The binder covers a largely nonpolar patch of its target, a MoaD/ThiS family protein from Desulfallaceae. Strands bearing leucine and phenylalanine form the middle of this surface, with a valine-bearing tail nearby and arginine and lysines at the edges. All structures and binding effects here are computed, and none comes from experiment.

Target sequence: MPRCARNDEGKRKIGLIIIELRGPLARYGCEHGEKGRIEAKADNGVTVRQILNQVPIPLQHVGLIVVNGKKGSLQTMLSEGDSVVIFPVVAGG

Starting binder, a helical minibinder of 86 residues: SLENLSEEEREDAIEIAIAMFLNIGFDYLKDYEAISRLGKRFERYVKRTRDVRKGFRIARAIRRRLERGFRNPEELMRYLDELMGQ

This is the structural model for those sequences.
């Protein structure tokens, strides 16, 4: 059973970081019935990794991380209102 | 083969093609606005057509063009449009 992190107490995204999980990773996110979505609060210096540790996502399958349109990483620190898109590992190449 | 995909598998493969395209962009370009414009155009195309095989072919063609060099993002955008038949 995928475990979505949900702390939306009424208004939905004020002070929130939105993570969108793409492709096969989408099964690990679920918010308001939206597959592939994780919402998290922006506490001091929270990183992509720290948010992902709250769900049962296999980090070895996490590939490209895009933060506000720029390439990021598991160590990228996030702020209120940041948008994160996470793609699966691209095999081969 | 990409021809025997379920609906869910096809959607997953589309996202993988987009990831490949964006990775190529980030590997060769420093202009994040250009990467974003190219990526959005490619994503729109692949999601509309659902043609995963052509999506991967386009991504590889863009990589080859980037390896040979280009003068500006507008040239690359026009090349992408040509590959998409637009």
């Amino acid at each position: 059973m995928p475990r979505c992190a949900r702390n939306d107490e009424g208004k939905r995204k004020i002070g929130l970081i939105i993570i969108e999980l793409r492709g096969p990773l989408a099964r690990y996110g679920c918010e308001h019935g939206e597959k592939g979505r994780i919402e998290a609060k922006a506490d001091n210096g929270v990183t992509v990794r720290q948010i992902l540790n709250q769900v049962p996502i296999p980090l070895q399958h996490v590939g490209l991380i895009v933060v506000n349109g720029k390439k990021g990483s598991l160590q990228t620190m996030l702020s209120e209102g940041d948008s994160v898109v996470i793609f699966p590992v691209v095999a081969g190449g | 083969s990409l021809e025997n995909l379920s609906e869910e598998e096809r959607e997953d493969a589309i996202e993988i093609a987009i990831a490949m395209f964006l990775n190529i962009g980030f590997d060769y370009l420093k202009d994040y606005e250009a990467i974003s414009r190219l990526g959005k155009r490619f994503e729109r195309y692949v999601k509309r057509t659902r043609d995963v095989r052509k999506g991967f072919r386009i991504a590889r063609a863009i990589r080859r063009r980037l390896e040979r060099g280009f003068r500006n993002p507008e040239e690359l955008m026009r090349y992408l449009d040509e590959l998409m038949g637009q």

Most contacts come from the binder's first helix, with others from its second. Every mutation is in the binder, and each candidate is compared with the baseline, the best design up to that point.

## Candidate 1

A19→T changes an alanine resting against target F87, and R63→Y replaces an arginine that grazes target G93. The predicted effect is strongly negative, with no reliable binding pose. Threonine's branched side chain may crowd F87, though the paired mutations cannot be separated.

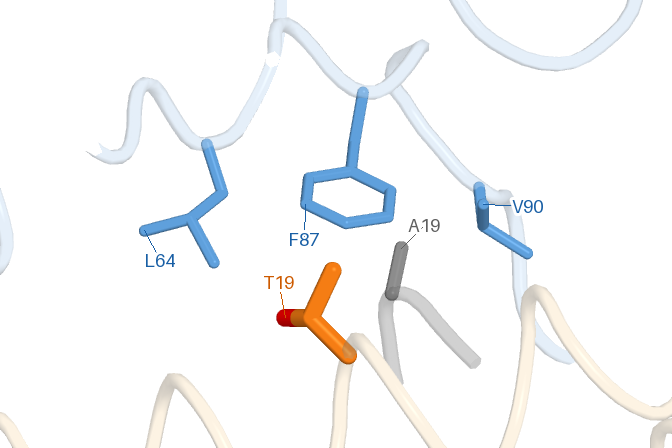
A19→T near target L64, F87 and V90, with the old side chain gray, the new one orange and target residues blue. In every panel, a dashed line is a polar contact in that particular model; a bond that most other predictions lack is treated as absent in the text.

## Candidate 2

I18→W alters a contact with target F87, F26→L one with target L64, K70 and K71, and Y32→W one with K70. This combination underperforms badly in silico and cannot be placed confidently on the target. The tryptophans may be too bulky, or leucine may cover too little of the surface under F26.

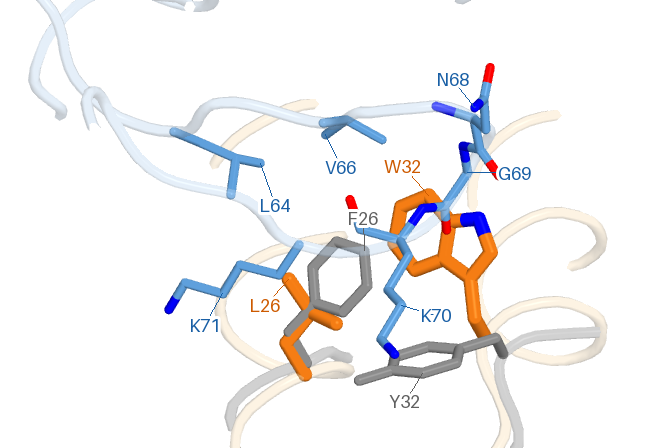
F26→L and Y32→W, laid onto the baseline pose, with target L64, V66, K70 and K71.

## Candidate 3

S6→D changes a loop residue with no lasting target contact, while D12→E lengthens an acid lying against target G23 and P24. The candidate scores far below the baseline, and its placement is uncertain. The longer acid might fit poorly there, but an effect of D6 on the binder itself is also possible.

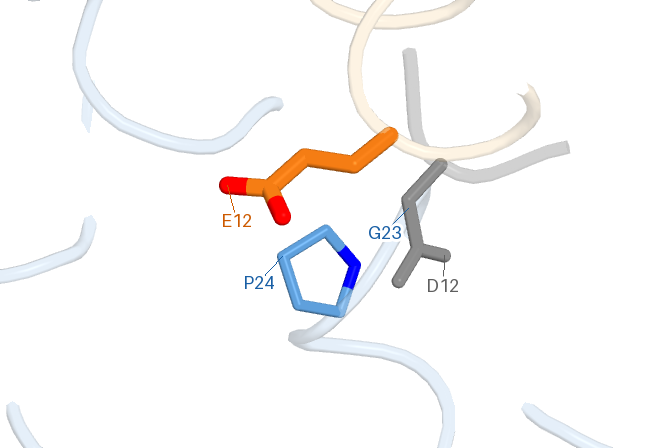
D12→E beside target G23 and P24.

## Candidate 4

E15→R reverses the charge of a residue that lies against target R22 and G23 and forms a salt bridge with R22. Predicted affinity falls sharply, and no dependable pose remains. The likely cause is that an attractive pair becomes two positive charges facing each other.

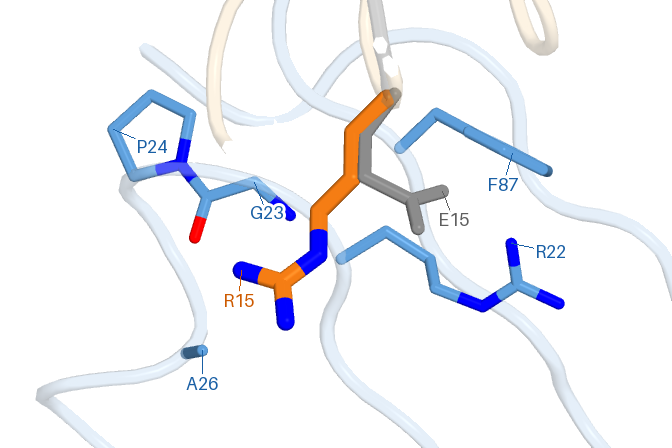
E15→R, laid onto the baseline pose, near target R22, G23 and P24.

## Candidate 5

E15→Q neutralizes the partner of target R22, I18→E puts an acid where isoleucine meets target F87, and M20→Y replaces a contact with target V90. By the score, the result is far inferior, without a settled pose. Losing the salt bridge and placing charge against an aromatic ring are both plausible costs.

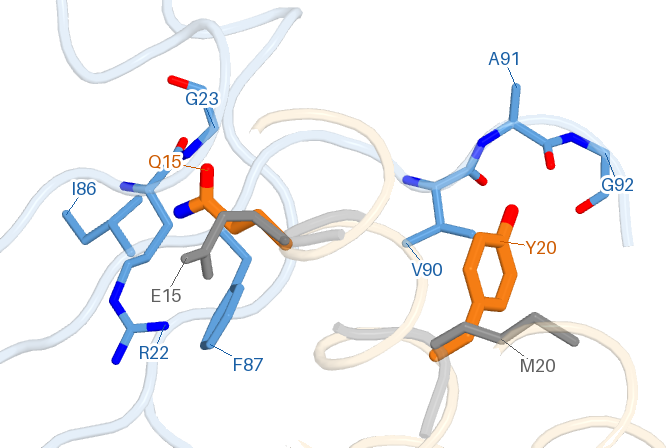
E15→Q and M20→Y, laid onto the baseline pose, near target R22, F87 and V90.

## Candidate 6

I18→P acts alone on the isoleucine touching target F87. The predicted effect is heavily negative, and the complex is no longer modelled with confidence. Proline lacks the backbone hydrogen that a helix needs, so this may say more about the first helix's shape than about the contact.

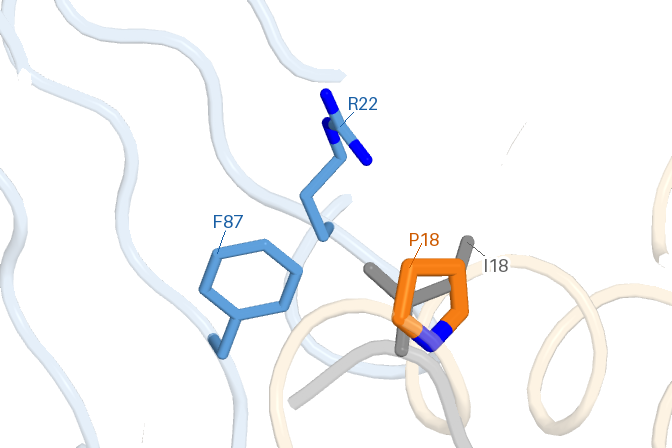
I18→P, laid onto the baseline pose, with target R22 and F87.

## Candidate 7

F26→L removes the ring lying on target L64, K70 and K71, and Y32→R replaces the tyrosine against K70. The pair scores well below the baseline and yields no trustworthy pose. Aromatic rings can lie along a lysine's hydrocarbon stem, whereas arginine probably adds repulsion at this positive edge.

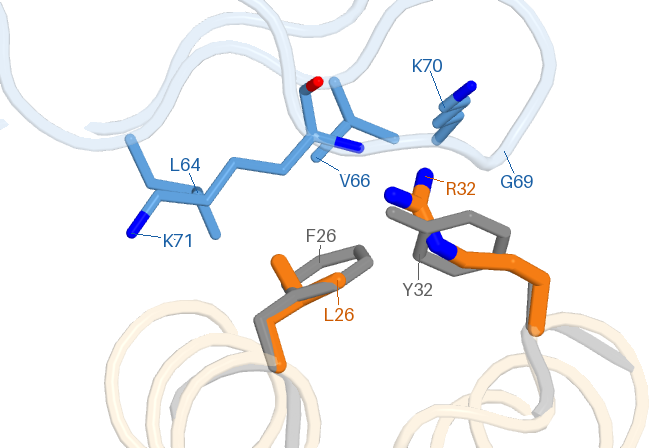
F26→L and Y32→R, laid onto the baseline pose, with target L64, V66, K70 and K71.

## Candidate 8

E8→K reverses a charge that brushes target K35, I18→V shortens a contact with target F87, and M20→K changes the residue against target V90. In silico the candidate underperforms by a wide margin, with its position unresolved. Added positive charge and reduced nonpolar contact could each contribute.

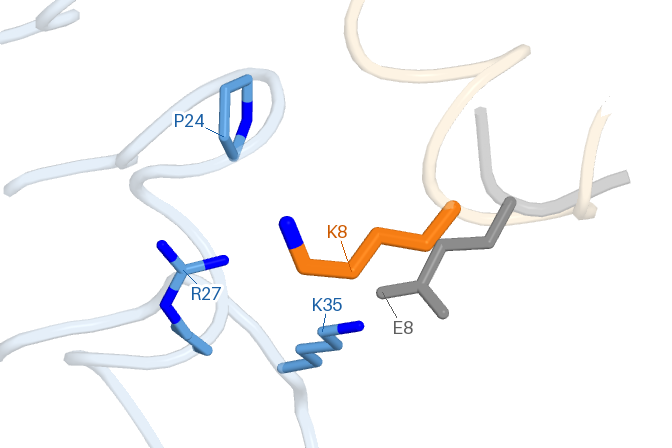
E8→K, laid onto the baseline pose, near target P24, R27 and K35.

## Candidate 9

I16→M changes a contact with target V90, N23→K one with target L64, and F70→G a binder loop residue with no steady target contact. Predicted affinity rises, and all three mutations enter the baseline.

M16 reaches target P88 as well as V90, while K23 only skims L64 and G70 makes no regular contact. Binder D12 loses target G23, and binder L22 loses L64. Flexible, unbranched methionine may follow this uneven nonpolar surface better than isoleucine, but its share of the gain is not isolated.

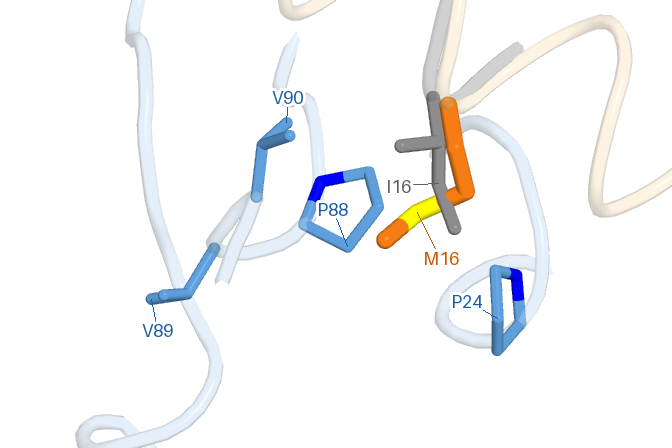
I16→M with target P24, P88, V89 and V90.

## Candidate 10

L22→Y replaces a binder leucine that now touches only target F87. The candidate is far superior by the score and becomes the baseline. Y22 keeps the same partner, and binder D12 loses its contact with target P24. A broader aromatic face probably suits F87 better, although the contacts alone do not explain so large a gain.

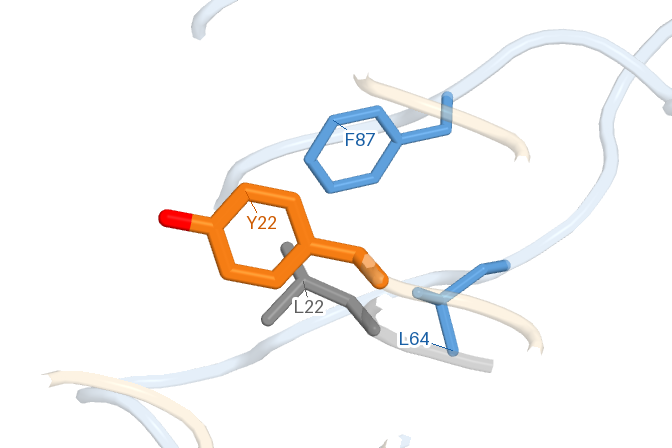
L22→Y beside target L64 and F87.

## Candidate 11

E8→D shortens an acid now without a regular target partner. A19→G removes the methyl against target F87 and P88, and F26→M replaces the ring spanning target L64, V66, K70 and K71. Predicted affinity falls steeply, leaving no credible pose. Glycine may loosen the helix and leave a gap, and methionine lacks the ring's flat face.

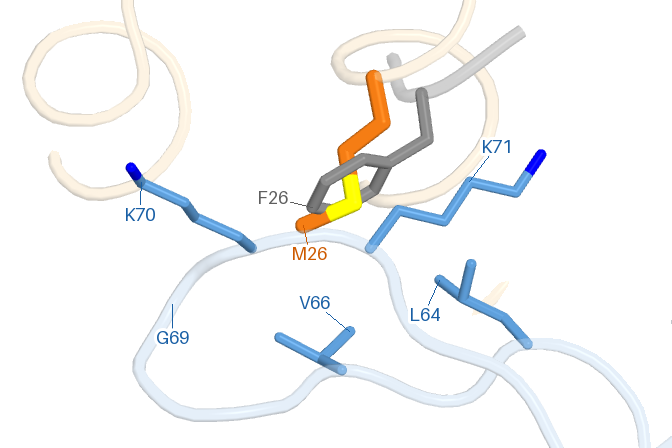
F26→M with target L64, V66, K70 and K71.

## Candidate 12

M16→F puts a ring where methionine now meets target P24, P88 and V90. It scores below the baseline. F16 retains these partners, and binder D12 regains P24, so lost contacts do not explain the decline. A rigid ring may simply conform less well than methionine.

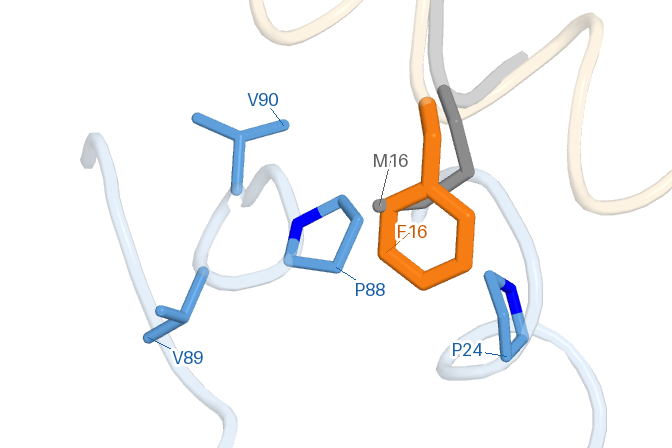
M16→F among target P24, P88, V89 and V90.

## Candidate 13

A19→I enlarges the residue facing target F87 and P88. The predicted effect is severely negative, and the binder finds no convincing placement. The helix probably sits too close here for a branched side chain. Together with the threonine and glycine candidates, this suggests a space suited to a methyl group.

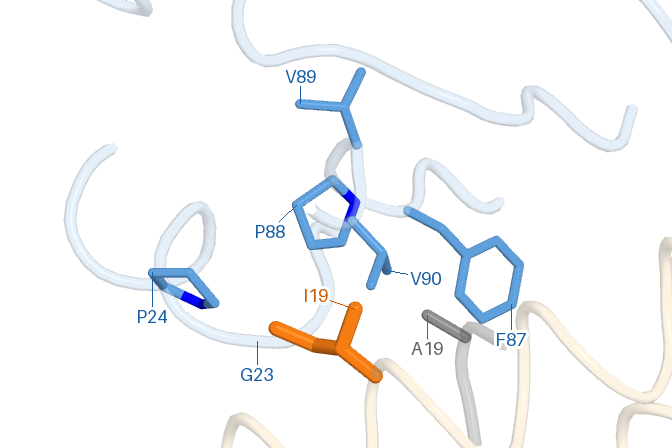
A19→I near target P24, F87, P88 and V90.

## Candidate 14

G25→L and G85→A replace glycines in the first and fourth helices, neither in steady contact with the target. The pair outperforms the baseline in silico and is carried forward. Neither new side chain gains a lasting target contact. Both favor helices more than glycine does, so the benefit may come from a firmer binder fold.

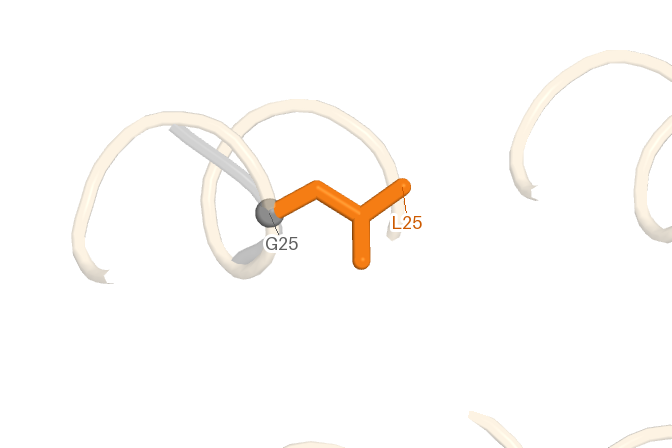
G25→L, with no target residue close enough to be drawn.

## Candidate 15

M20→V shortens the side chain against target V90. The result is inferior by the score. V20 still touches V90, but valine has less reach and is less comfortable in a helix, either of which might account for the loss.

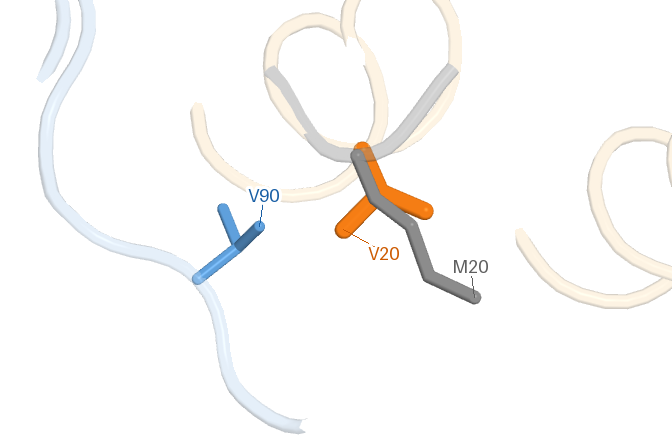
M20→V beside target V90.

## Candidate 16

K23→N restores the starting residue where lysine now lies against target V90, and E43→T changes an acid that forms a salt bridge with target R22. Predicted affinity falls a long way. N23 returns to target L64, T43 only grazes R22, and binder M16 loses target P24. The missing salt bridge is a likely cause, though the shift at position 23 may also matter.

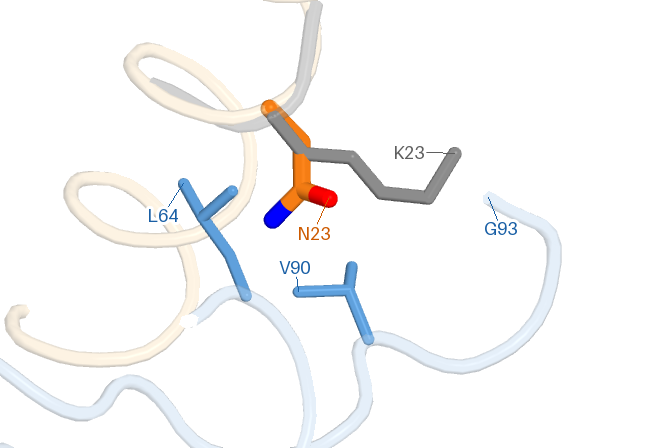
K23→N with target L64, V90 and G93.

## The resulting design

Candidate 14 is the best overall, carrying I16→M, L22→Y, N23→K, G25→L, F70→G and G85→A. It scores far above the start, and its interface is predicted with confidence.

Final sequence: SLENLSEEEREDAIEMAIAMFYKILFDYLKDYEAISRLGKRFERYVKRTRDVRKGFRIARAIRRRLERGGRNPEELMRYLDELMAQ

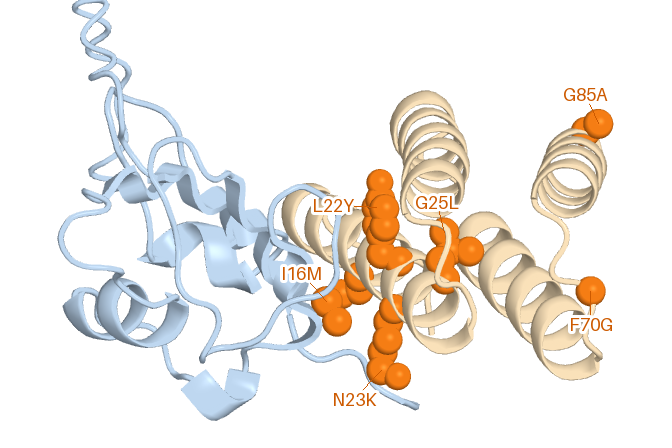
The final complex, with the target pale blue, the binder pale orange and side chains that differ from the start as orange spheres.

## What the target favors

The predictions favor close nonpolar packing from the first helix. Target F87 takes tyrosine at binder position 22 and, together with P88, a small alanine at 19. Methionines at 16 and 20 suit the surface around target V90, which binder K23 also touches.

At the edges, the predictions favor acids at binder 15 and 43 for target R22, and aromatics at 26 and 32 for the region around target K70. The evidence for 26, 32 and 43 comes only from combined mutations. Binder K47 remains near R22, an untested pairing of like charges.

Replacing helical glycines outside the interface may also help. The changes to avoid, by these predictions, are positive charge at 15, bulk at 19, proline within the first helix, phenylalanine at 16 and valine at 20.